# Mutational analysis of a nanobody against a DUF1902 protein

The target was a bacterial DUF1902 domain-containing protein.

Target sequence: MTYTITVTNTGDWLWECDVTVGDLQGKIRVACETEQEAYDYAEKTFLPDLRRNYPRQLSDLVFPWEVPVEEPKPEVIE

Starting nanobody, numbered sequentially along the chain: QVQLVESGGGLVQAGDSLRVSCAGSGFFSDMYLLGWFRQAPGKEREFVASIFYDFLKEYADSVRGRFTISRDNAESMMYLQMNSLKPEDTAVYYCAAGRPSLGPADDPEAYDYWGQGTQVTVSS

Predicted complex (target, then binder):
């Protein structure tokens, strides 16, 4: 399941995050200094809380930090 | 601190519509998860609907397509629009509010705050 977050400045230290998750779409408002802080709130606080409350709908939602990084496999080429 | 008060219940006939309301106070607008539960005489309290922010709504199968949950954060209100009411919808309806970290939204234990309930009676 994929998600997108689009952050738009709406005023001094005010941001709007347009969030999509699968078929779901919504907006949240974040008060913070930077665009990255707004993005991080949406990705690292809002979405994990949403998944926790709706595990049956969002069990396929996985964040980059939850996916093990596979080490490159050594390749033996002849 | 959050306090919740339901209103809008009443006696209606099967097929009618009714809207129940939940007025919140205190830190209500900070509550991510809001829900409606109901309890008929002699039965356990059951999940009806939930709303996470204005983003995700979920319904019990028995009410899906007939009931609509919504919230108005500016007025600290939550609503349940109940259409095509059936006698089996007769119950006391409770609003609830919770923090996202407490578990699934269809589990009463996910909610920290509860109203006192409003009676909805649907006669045939």
């Amino acid at each position: 399941m994929t998600y997108t977050i689009t952050v738009t400045n709406t005023g001094d230290w005010l941001w709007e995050c347009d969030v999509t998750v699968g078929d779901l779409q919504g907006k949240i408002r974040v008060a913070c200094e930077t665009e990255q802080e707004a993005y991080d709130y949406a990705e690292k606080t809002f979405l994990p809380d949403l998944r926790r409350n709706y595990p049956r709908q969002l069990s396929d939602l996985v964040f980059p930090w939850e996916v093990p990084v596979e080490e490159p496999k050594p390749e033996v080429i002849e | 601190q959050v306090q919740l008060v339901e209103s809008g219940g009443g006696l209606v006939q099967a097929g009618d519509s009714l809207r129940v309301s939940c007025a919140g106070s205190g830190f209500f607008s900070d509550m991510y998860l809001l829900g409606w539960f109901r309890q008929a005489p002699g039965k356990e309290r059951e999940f009806v609907a939930s709303i996470f922010y204005d983003f995700l709504k979920e319904y019990a199968d028995s009410v899906r397509g007939r009931f609509t949950i919504s919230r108005d954060n500016a007025e600290s209100m939550m609503y349940l629009q109940m259409n095509s009411l059936k006698p089996e919808d007769t119950a006391v309806y409770y609003c609830a509010a919770g923090r996202p970290s407490l578990g699934p939204a269809d589990d009463p234990e996910a909610y920290d705050y509860w109203g006192q309930g409003t009676q909805v009676t649907v006669s045939s």

All structures and effects on binding described here were computed, and none was tested by experiment.

## The CDR2 and CDR3 loops

The first round introduced F52->Y/D106->Y into the binder, and predicted binding was essentially unchanged. The mutations added a hydroxyl in CDR2 and replaced an acid with an aromatic ring in CDR3. Neither design could be placed reliably on the target, so contacts offered no explanation. The starting design remained the reference, the best design so far and the parent of the next variant.

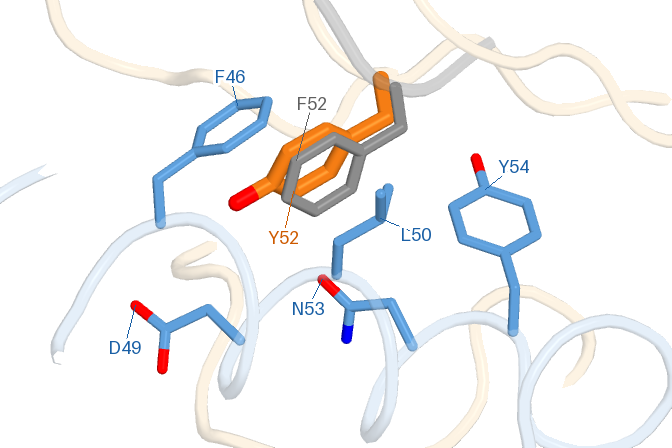
Binder mutation F52->Y is shown near target F46, L50 and Y54, with the old side chain gray, the new one orange and target residues blue. Throughout, dashed lines are the polar contacts of just the one model drawn; only those that persist from model to model count as bonds in the text.

The P100->F form of the binder was predicted to grip the target less tightly than the reference. It exchanged a backbone-constraining CDR3 proline for a bulky aromatic residue, but the binding mode was uncertain before and after, leaving the cause open.

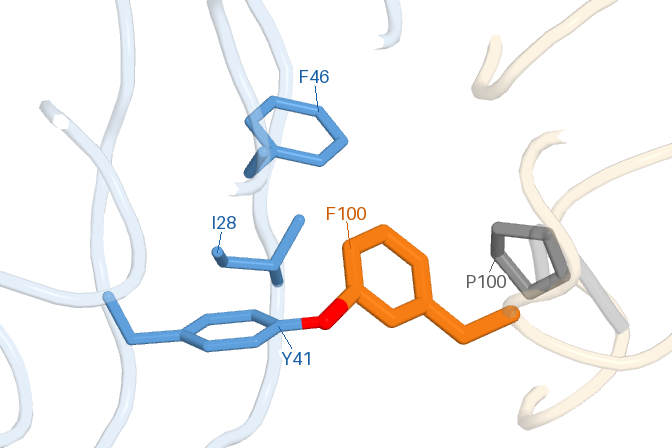
P100->F is shown with target I28, Y41 and F46, the old binder superimposed on the new pose.

For P104->G, also in CDR3, the verdict was a predicted loss. Glycine may have made the loop more flexible and costlier to order, although no dependable complex was available to support that inference.

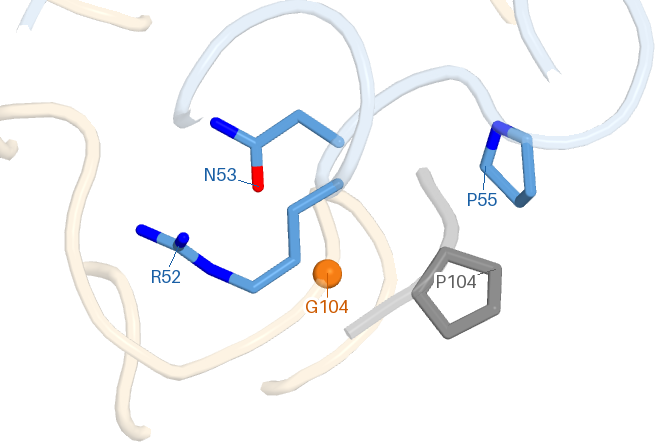
P104->G is shown beside target R52, N53 and P55.

With F55->V/G103->K, the design ranked below the reference as a predicted binder. The pair shrank a hydrophobic side chain in CDR2 and added a long, charged one in CDR3. Its position on the target was unresolved, and neither mutation could be blamed separately.

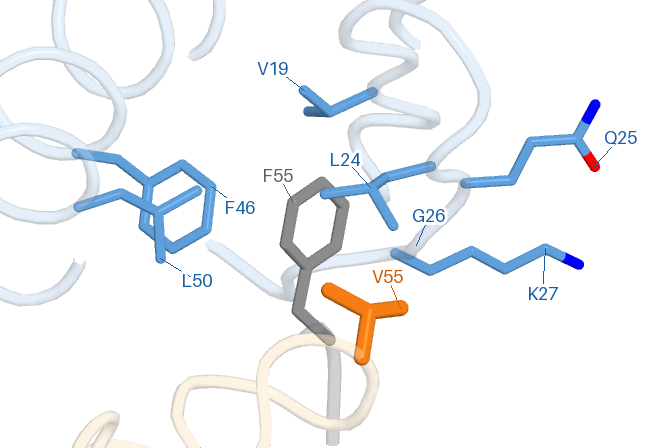
F55->V is shown among target V19, L24, F46 and L50.

Introducing S101->N/G103->E would probably have left binding about the same. The added amide and carboxylate in CDR3 produced no well-defined interface, and the pair was not retained.

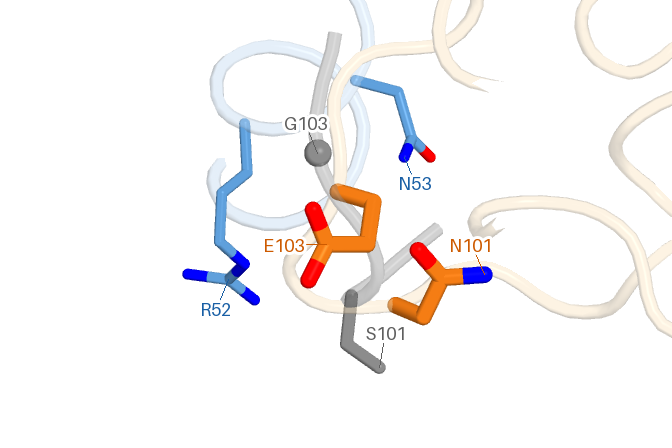
S101->N/G103->E is shown near target R52 and N53.

The P104->W variant was expected to hold the target more weakly than the reference. No trustworthy contacts accounted for this. Since both glycine and tryptophan had fared worse here, the shape that proline gives the loop may have mattered more than side-chain size.

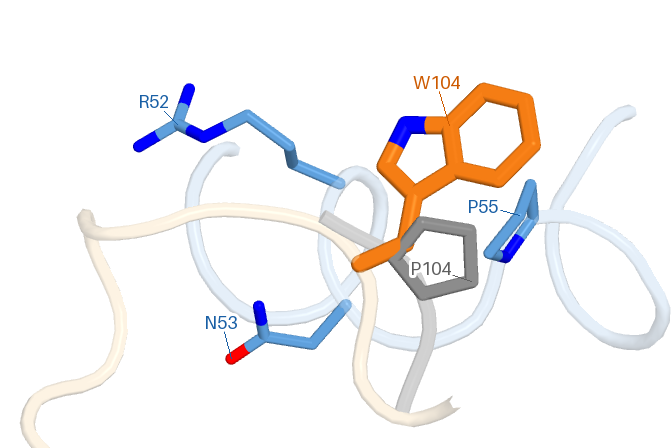
P104->W is shown with target R52, N53 and P55.

Evaluation of F55->Y/L56->N returned a predicted loss. Both mutations made this stretch of CDR2 more polar, which could discourage its burial, but the binder's orientation was too uncertain to tell. The starting design was still the reference.

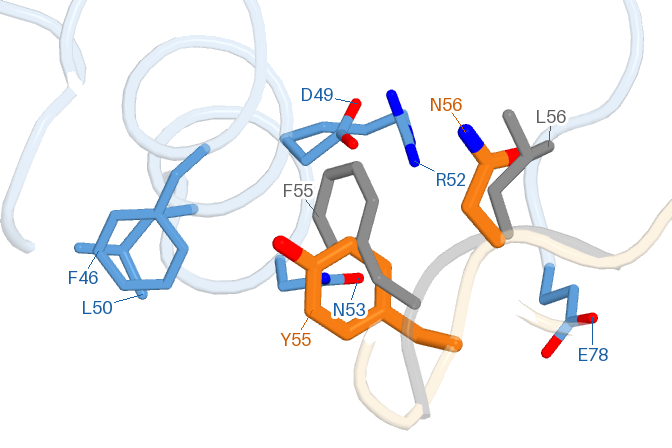
F55->Y/L56->N is shown near target F46, D49, L50 and N53, the old binder overlaid on the new pose.

## CDR2 and the target surface around F46 and Y54

With F52->Y/Y53->H, the design ranked above the reference in predicted binding and replaced it. A well-defined complex now emerged. Binder Y52 lay against target F46 and L50, both helical, and the loop residue Y54, while binder H53 met target I28 and F46. The unchanged binder F55 occupied a largely hydrophobic patch that included target V19, L24, F46 and L50.

Aromatic rings plausibly suited this nonpolar surface. However, F52->Y had brought no gain alongside D106->Y, and Y53->H was never tried alone, so the improvement could be assigned only to the pair.

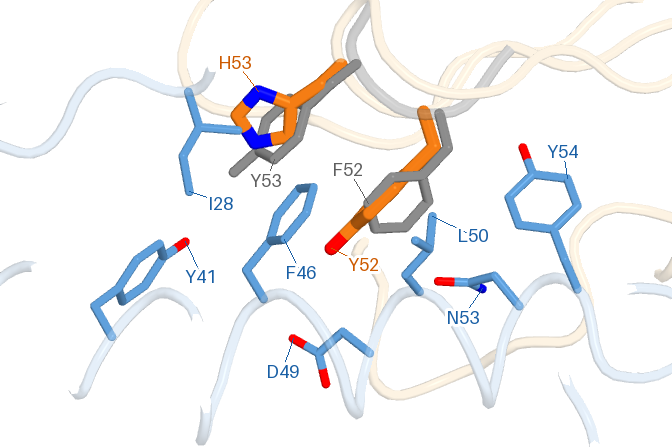
F52->Y/Y53->H is shown with target I28, F46, L50 and Y54.

Making Y52->Q/F55->L in this new reference would probably have compromised binding severely. The mutations removed the rings that shared target F46 and L50, including the one that reached the strand from target L24 to G26. The variant had no reliable placement, suggesting that glutamine and leucine together could not cover the same hydrophobic surface.

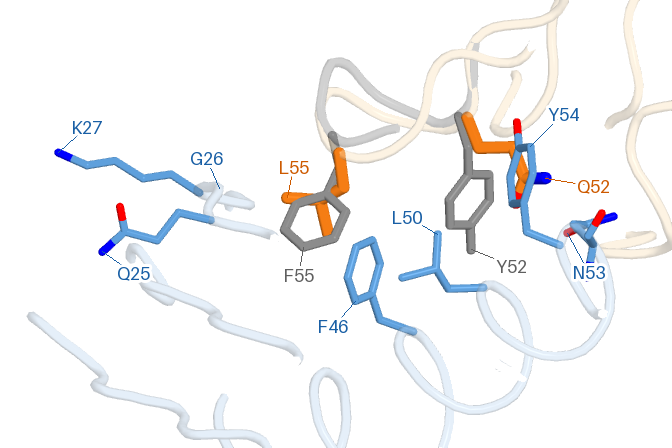
Y52->Q/F55->L is shown near target G26, F46, L50 and Y54, the variant superimposed on the earlier pose.

The L56->Y/S101->G form was predicted to grip the target more tightly and became the reference. Binder L56 had touched target L24, L50, Y54 and Q57, of which the tyrosine kept L24 and Y54. In CDR3, S101 had only grazed target D49 and R52, whereas G101 formed backbone hydrogen bonds to target R52 and N53.

Elsewhere, binder Y32 gained contact with target F46 and binder Y52 with target N53, while that asparagine lost its hydrogen bond to the backbone of binder P100 and its packing with binder A105. Glycine may have let the loop settle closer to the helix, although its contribution was not separated from the tyrosine's.

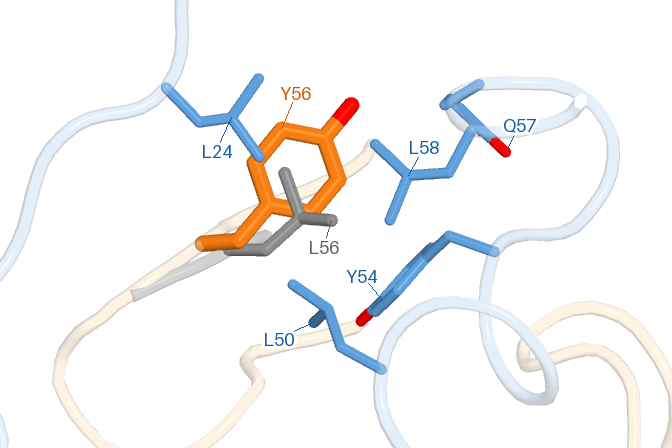
L56->Y is shown among target L24, L50, Y54 and Q57.

The computed verdict on I51->Y/D106->N was a loss. Binder position 51 only brushed target Y54 with either side chain. Binder D106, however, had formed a salt bridge with target R56, and the neutral asparagine found no stable partner. Binder Y32 also lost contact with target F46. The missing charge pair was a plausible cause, though an effect of the larger residue at 51 could not be excluded.

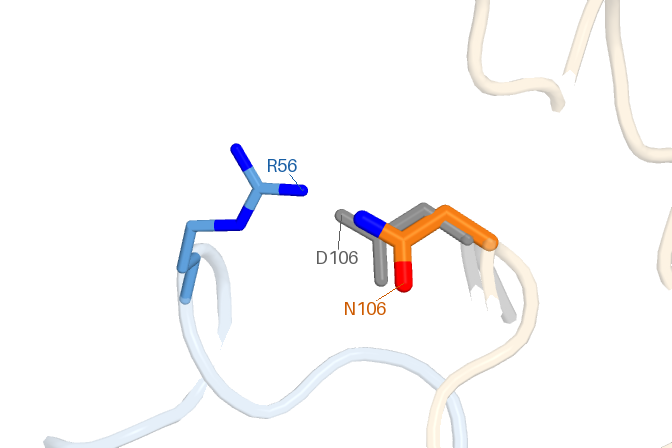
D106->N is shown with target R56.

With I51->V/Y52->R, the design fell far below the reference as a predicted binder and lacked a defined binding mode. Binder I51 had made little contact, whereas Y52 had rested against target F46, L50, N53 and Y54. Placing a charged arginine on that mostly nonpolar surface seemed the likelier problem, although the two mutations were not separated.

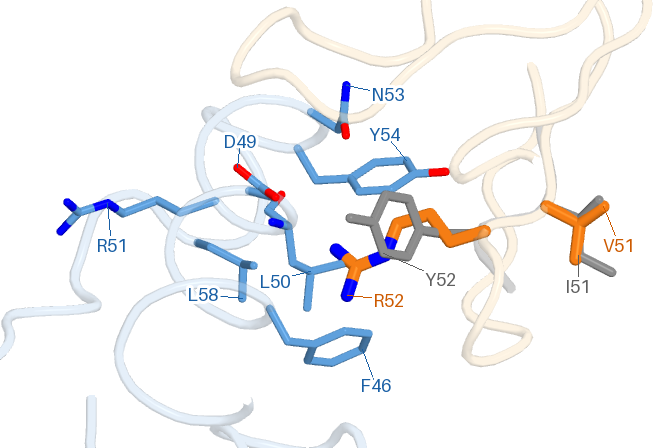
I51->V/Y52->R is shown near target F46, L50, N53 and Y54, the variant overlaid on the earlier pose.

Had S50->M/Y56->Q been adopted, binding would probably have been much weaker. Binder S50 had hydrogen-bonded to target Y54, and binder Y56 had leaned on that same tyrosine and on target L24. The variant could not be positioned with confidence. Methionine is larger than serine and lacks its hydroxyl, and glutamine has no ring, so either could have disturbed the fit around target Y54.

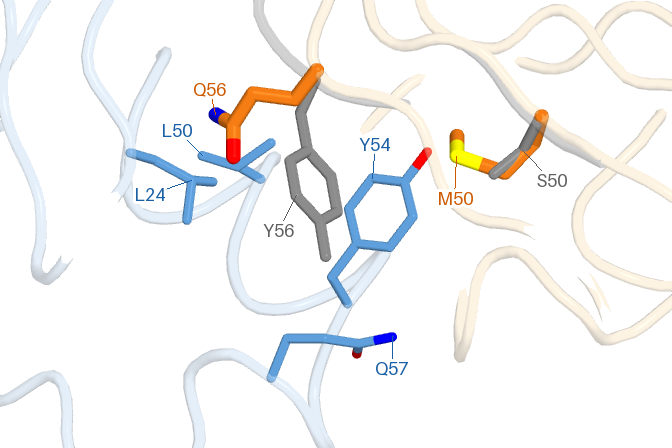
S50->M/Y56->Q is shown with target L24, L50, Y54 and Q57, the variant placed in the earlier pose.

## CDR3 and the target helix around N53

The P100->A form was expected to bind more tightly and was carried forward. Alanine rested against target D49 just as proline had, and the differences appeared elsewhere. Binder L33 reached target N53, binder Y56 reached target L50, and binder Y52 exchanged its packing against target N53 for a hydrogen bond to the backbone of target F46.

Releasing the proline constraint may have allowed the loops to adjust. Phenylalanine had been unfavorable here, albeit in the starting design, which suggested that the replacement also needed to be small.

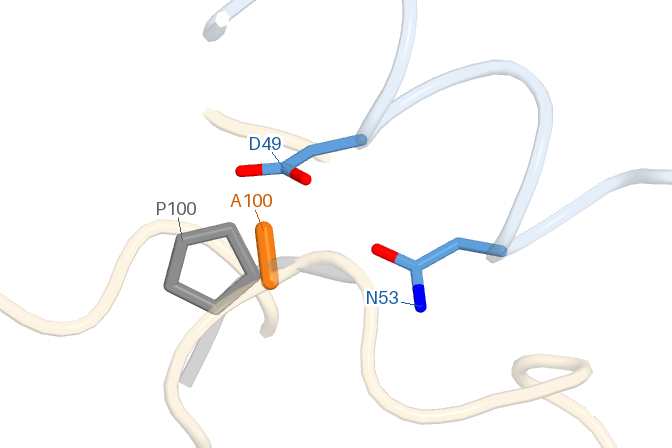
P100->A is shown beside target D49 and N53.

Assessment of A105->K gave a large predicted loss. Binder A105 had nestled against target N53 and Y54, with a hydrogen bond joining its backbone to that of N53. With lysine, no credible arrangement of the complex remained. So close an approach probably left little room for a long, charged side chain, and repulsion from target R52 or R56 may have added to the cost.

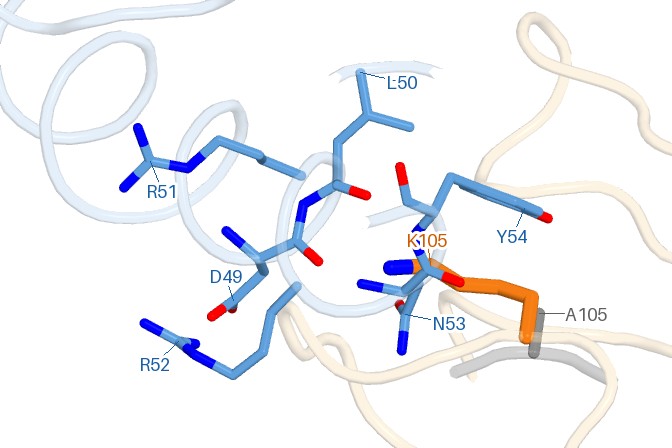
A105->K is shown near target R52, N53 and Y54, the variant superimposed on the earlier pose.

## The center and margins of the interface

With H53->I/E58->D, the design ranked above the reference in predicted binding, and both CDR2 mutations were kept. Isoleucine made only glancing contact with target I28 and F46, where histidine had packed more fully. The shorter aspartate preserved the hydrogen bond to target Q57 but gave up glutamate's packing against target Y54 and Q57.

These local changes did not explain the gain, which may have arisen nearby. Binder D54 formed a salt bridge with target R29, and binder Y52 both packed against and hydrogen-bonded to target N53. In exchange, Y52 lost its contact with target D49 and its bond to the target F46 backbone, and binder L33 left target N53. Neither mutation could be credited alone.

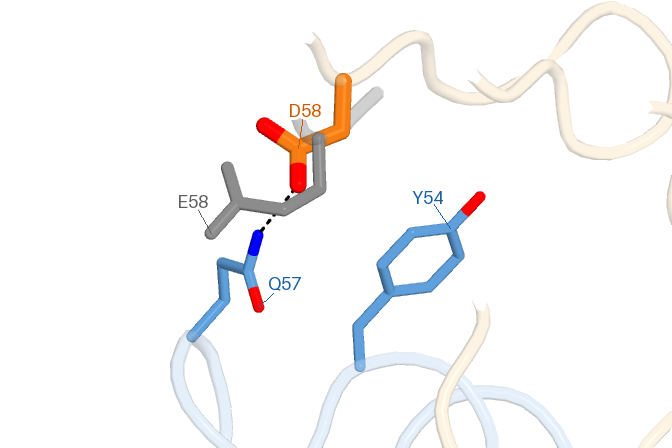
E58->D is shown with target Y54 and Q57.

Introducing I51->E/P104->Y would probably have impaired binding greatly. The mutated sites kept their partners, with binder position 51 skimming target Y54 and position 104 lying against target P55. However, the salt bridge from binder D54 to target R29 disappeared, as did the hydrogen bonds from binder Y52 to target N53 and from binder Y56 to target Q57. A charge at a usually inward-facing nanobody position, the loss of the proline, or both may have shifted the loops.

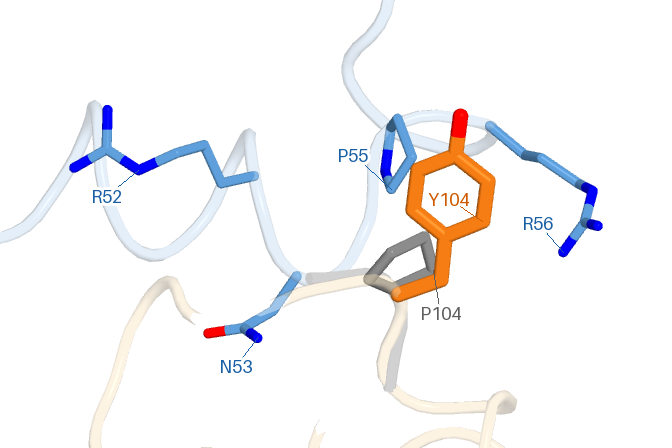
P104->Y is shown near target R52, N53, P55 and R56.

The Y52->K form was predicted to grip the target far less tightly. The tyrosine had contacted target F46, L50, N53 and Y54 and hydrogen-bonded to N53, whereas the lysine variant had no dependable binding mode. This single mutation isolated the importance of binder position 52. In line with the variants carrying glutamine or arginine there, it suggested that a flexible polar chain could not replace the ring.

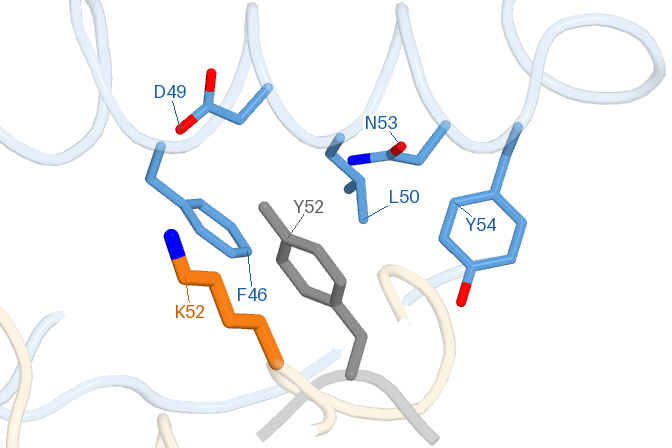
Y52->K is shown among target F46, D49, L50, N53 and Y54.

## The interface as a whole

The best design carried F52->Y/Y53->I/L56->Y/E58->D/P100->A/S101->G. It ranked far above the starting nanobody in predicted binding, and its interface was modeled with confidence.

Final sequence: QVQLVESGGGLVQAGDSLRVSCAGSGFFSDMYLLGWFRQAPGKEREFVASIYIDFYKDYADSVRGRFTISRDNAESMMYLQMNSLKPEDTAVYYCAAGRAGLGPADDPEAYDYWGQGTQVTVSS

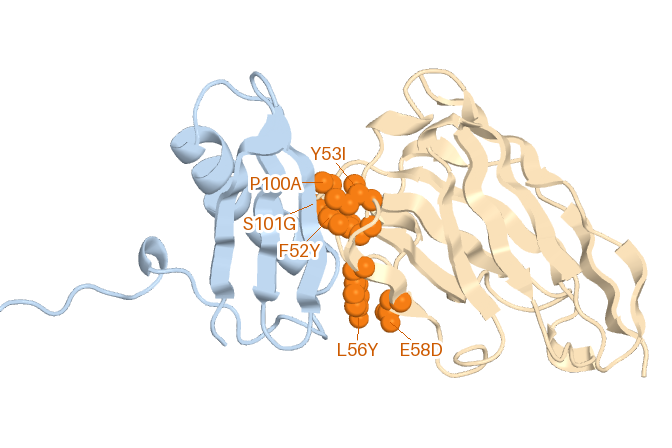
The final complex is shown with the target in pale blue, the binder in pale orange and side chains that differ from the start as orange spheres.

The predictions favored an aromatic CDR2 over the target's hydrophobic surface. Binder Y52 covered target F46, L50 and Y54 while bonding to N53. Binder F55 spanned target V19, L24 to G26, F46 and L50, and binder Y56 met target L24, Y54 and Q57. From CDR1, Y32 added packing against target F46 and a hydrogen bond to target Y41. Short polar side chains surrounded this core, pairing binder S50, D54 and D58 with target Y54, R29 and Q57, respectively.

In CDR3, the models preferred small residues that let the backbone approach the target. Binder A100 rested on target D49, and the backbones of binder G101, G103 and A105 all bonded to target N53. Binder P104, against target P55, was best left as proline.

The changes to avoid, on these predictions, were flexible polar or charged replacements for the binder's Y52, and long or bulky side chains at its positions 100 and 105. Paired mutations argued more tentatively for keeping a small hydroxyl-bearing residue at 50, isoleucine at 51, aromatic rings at 55 and 56, and an acid at 106.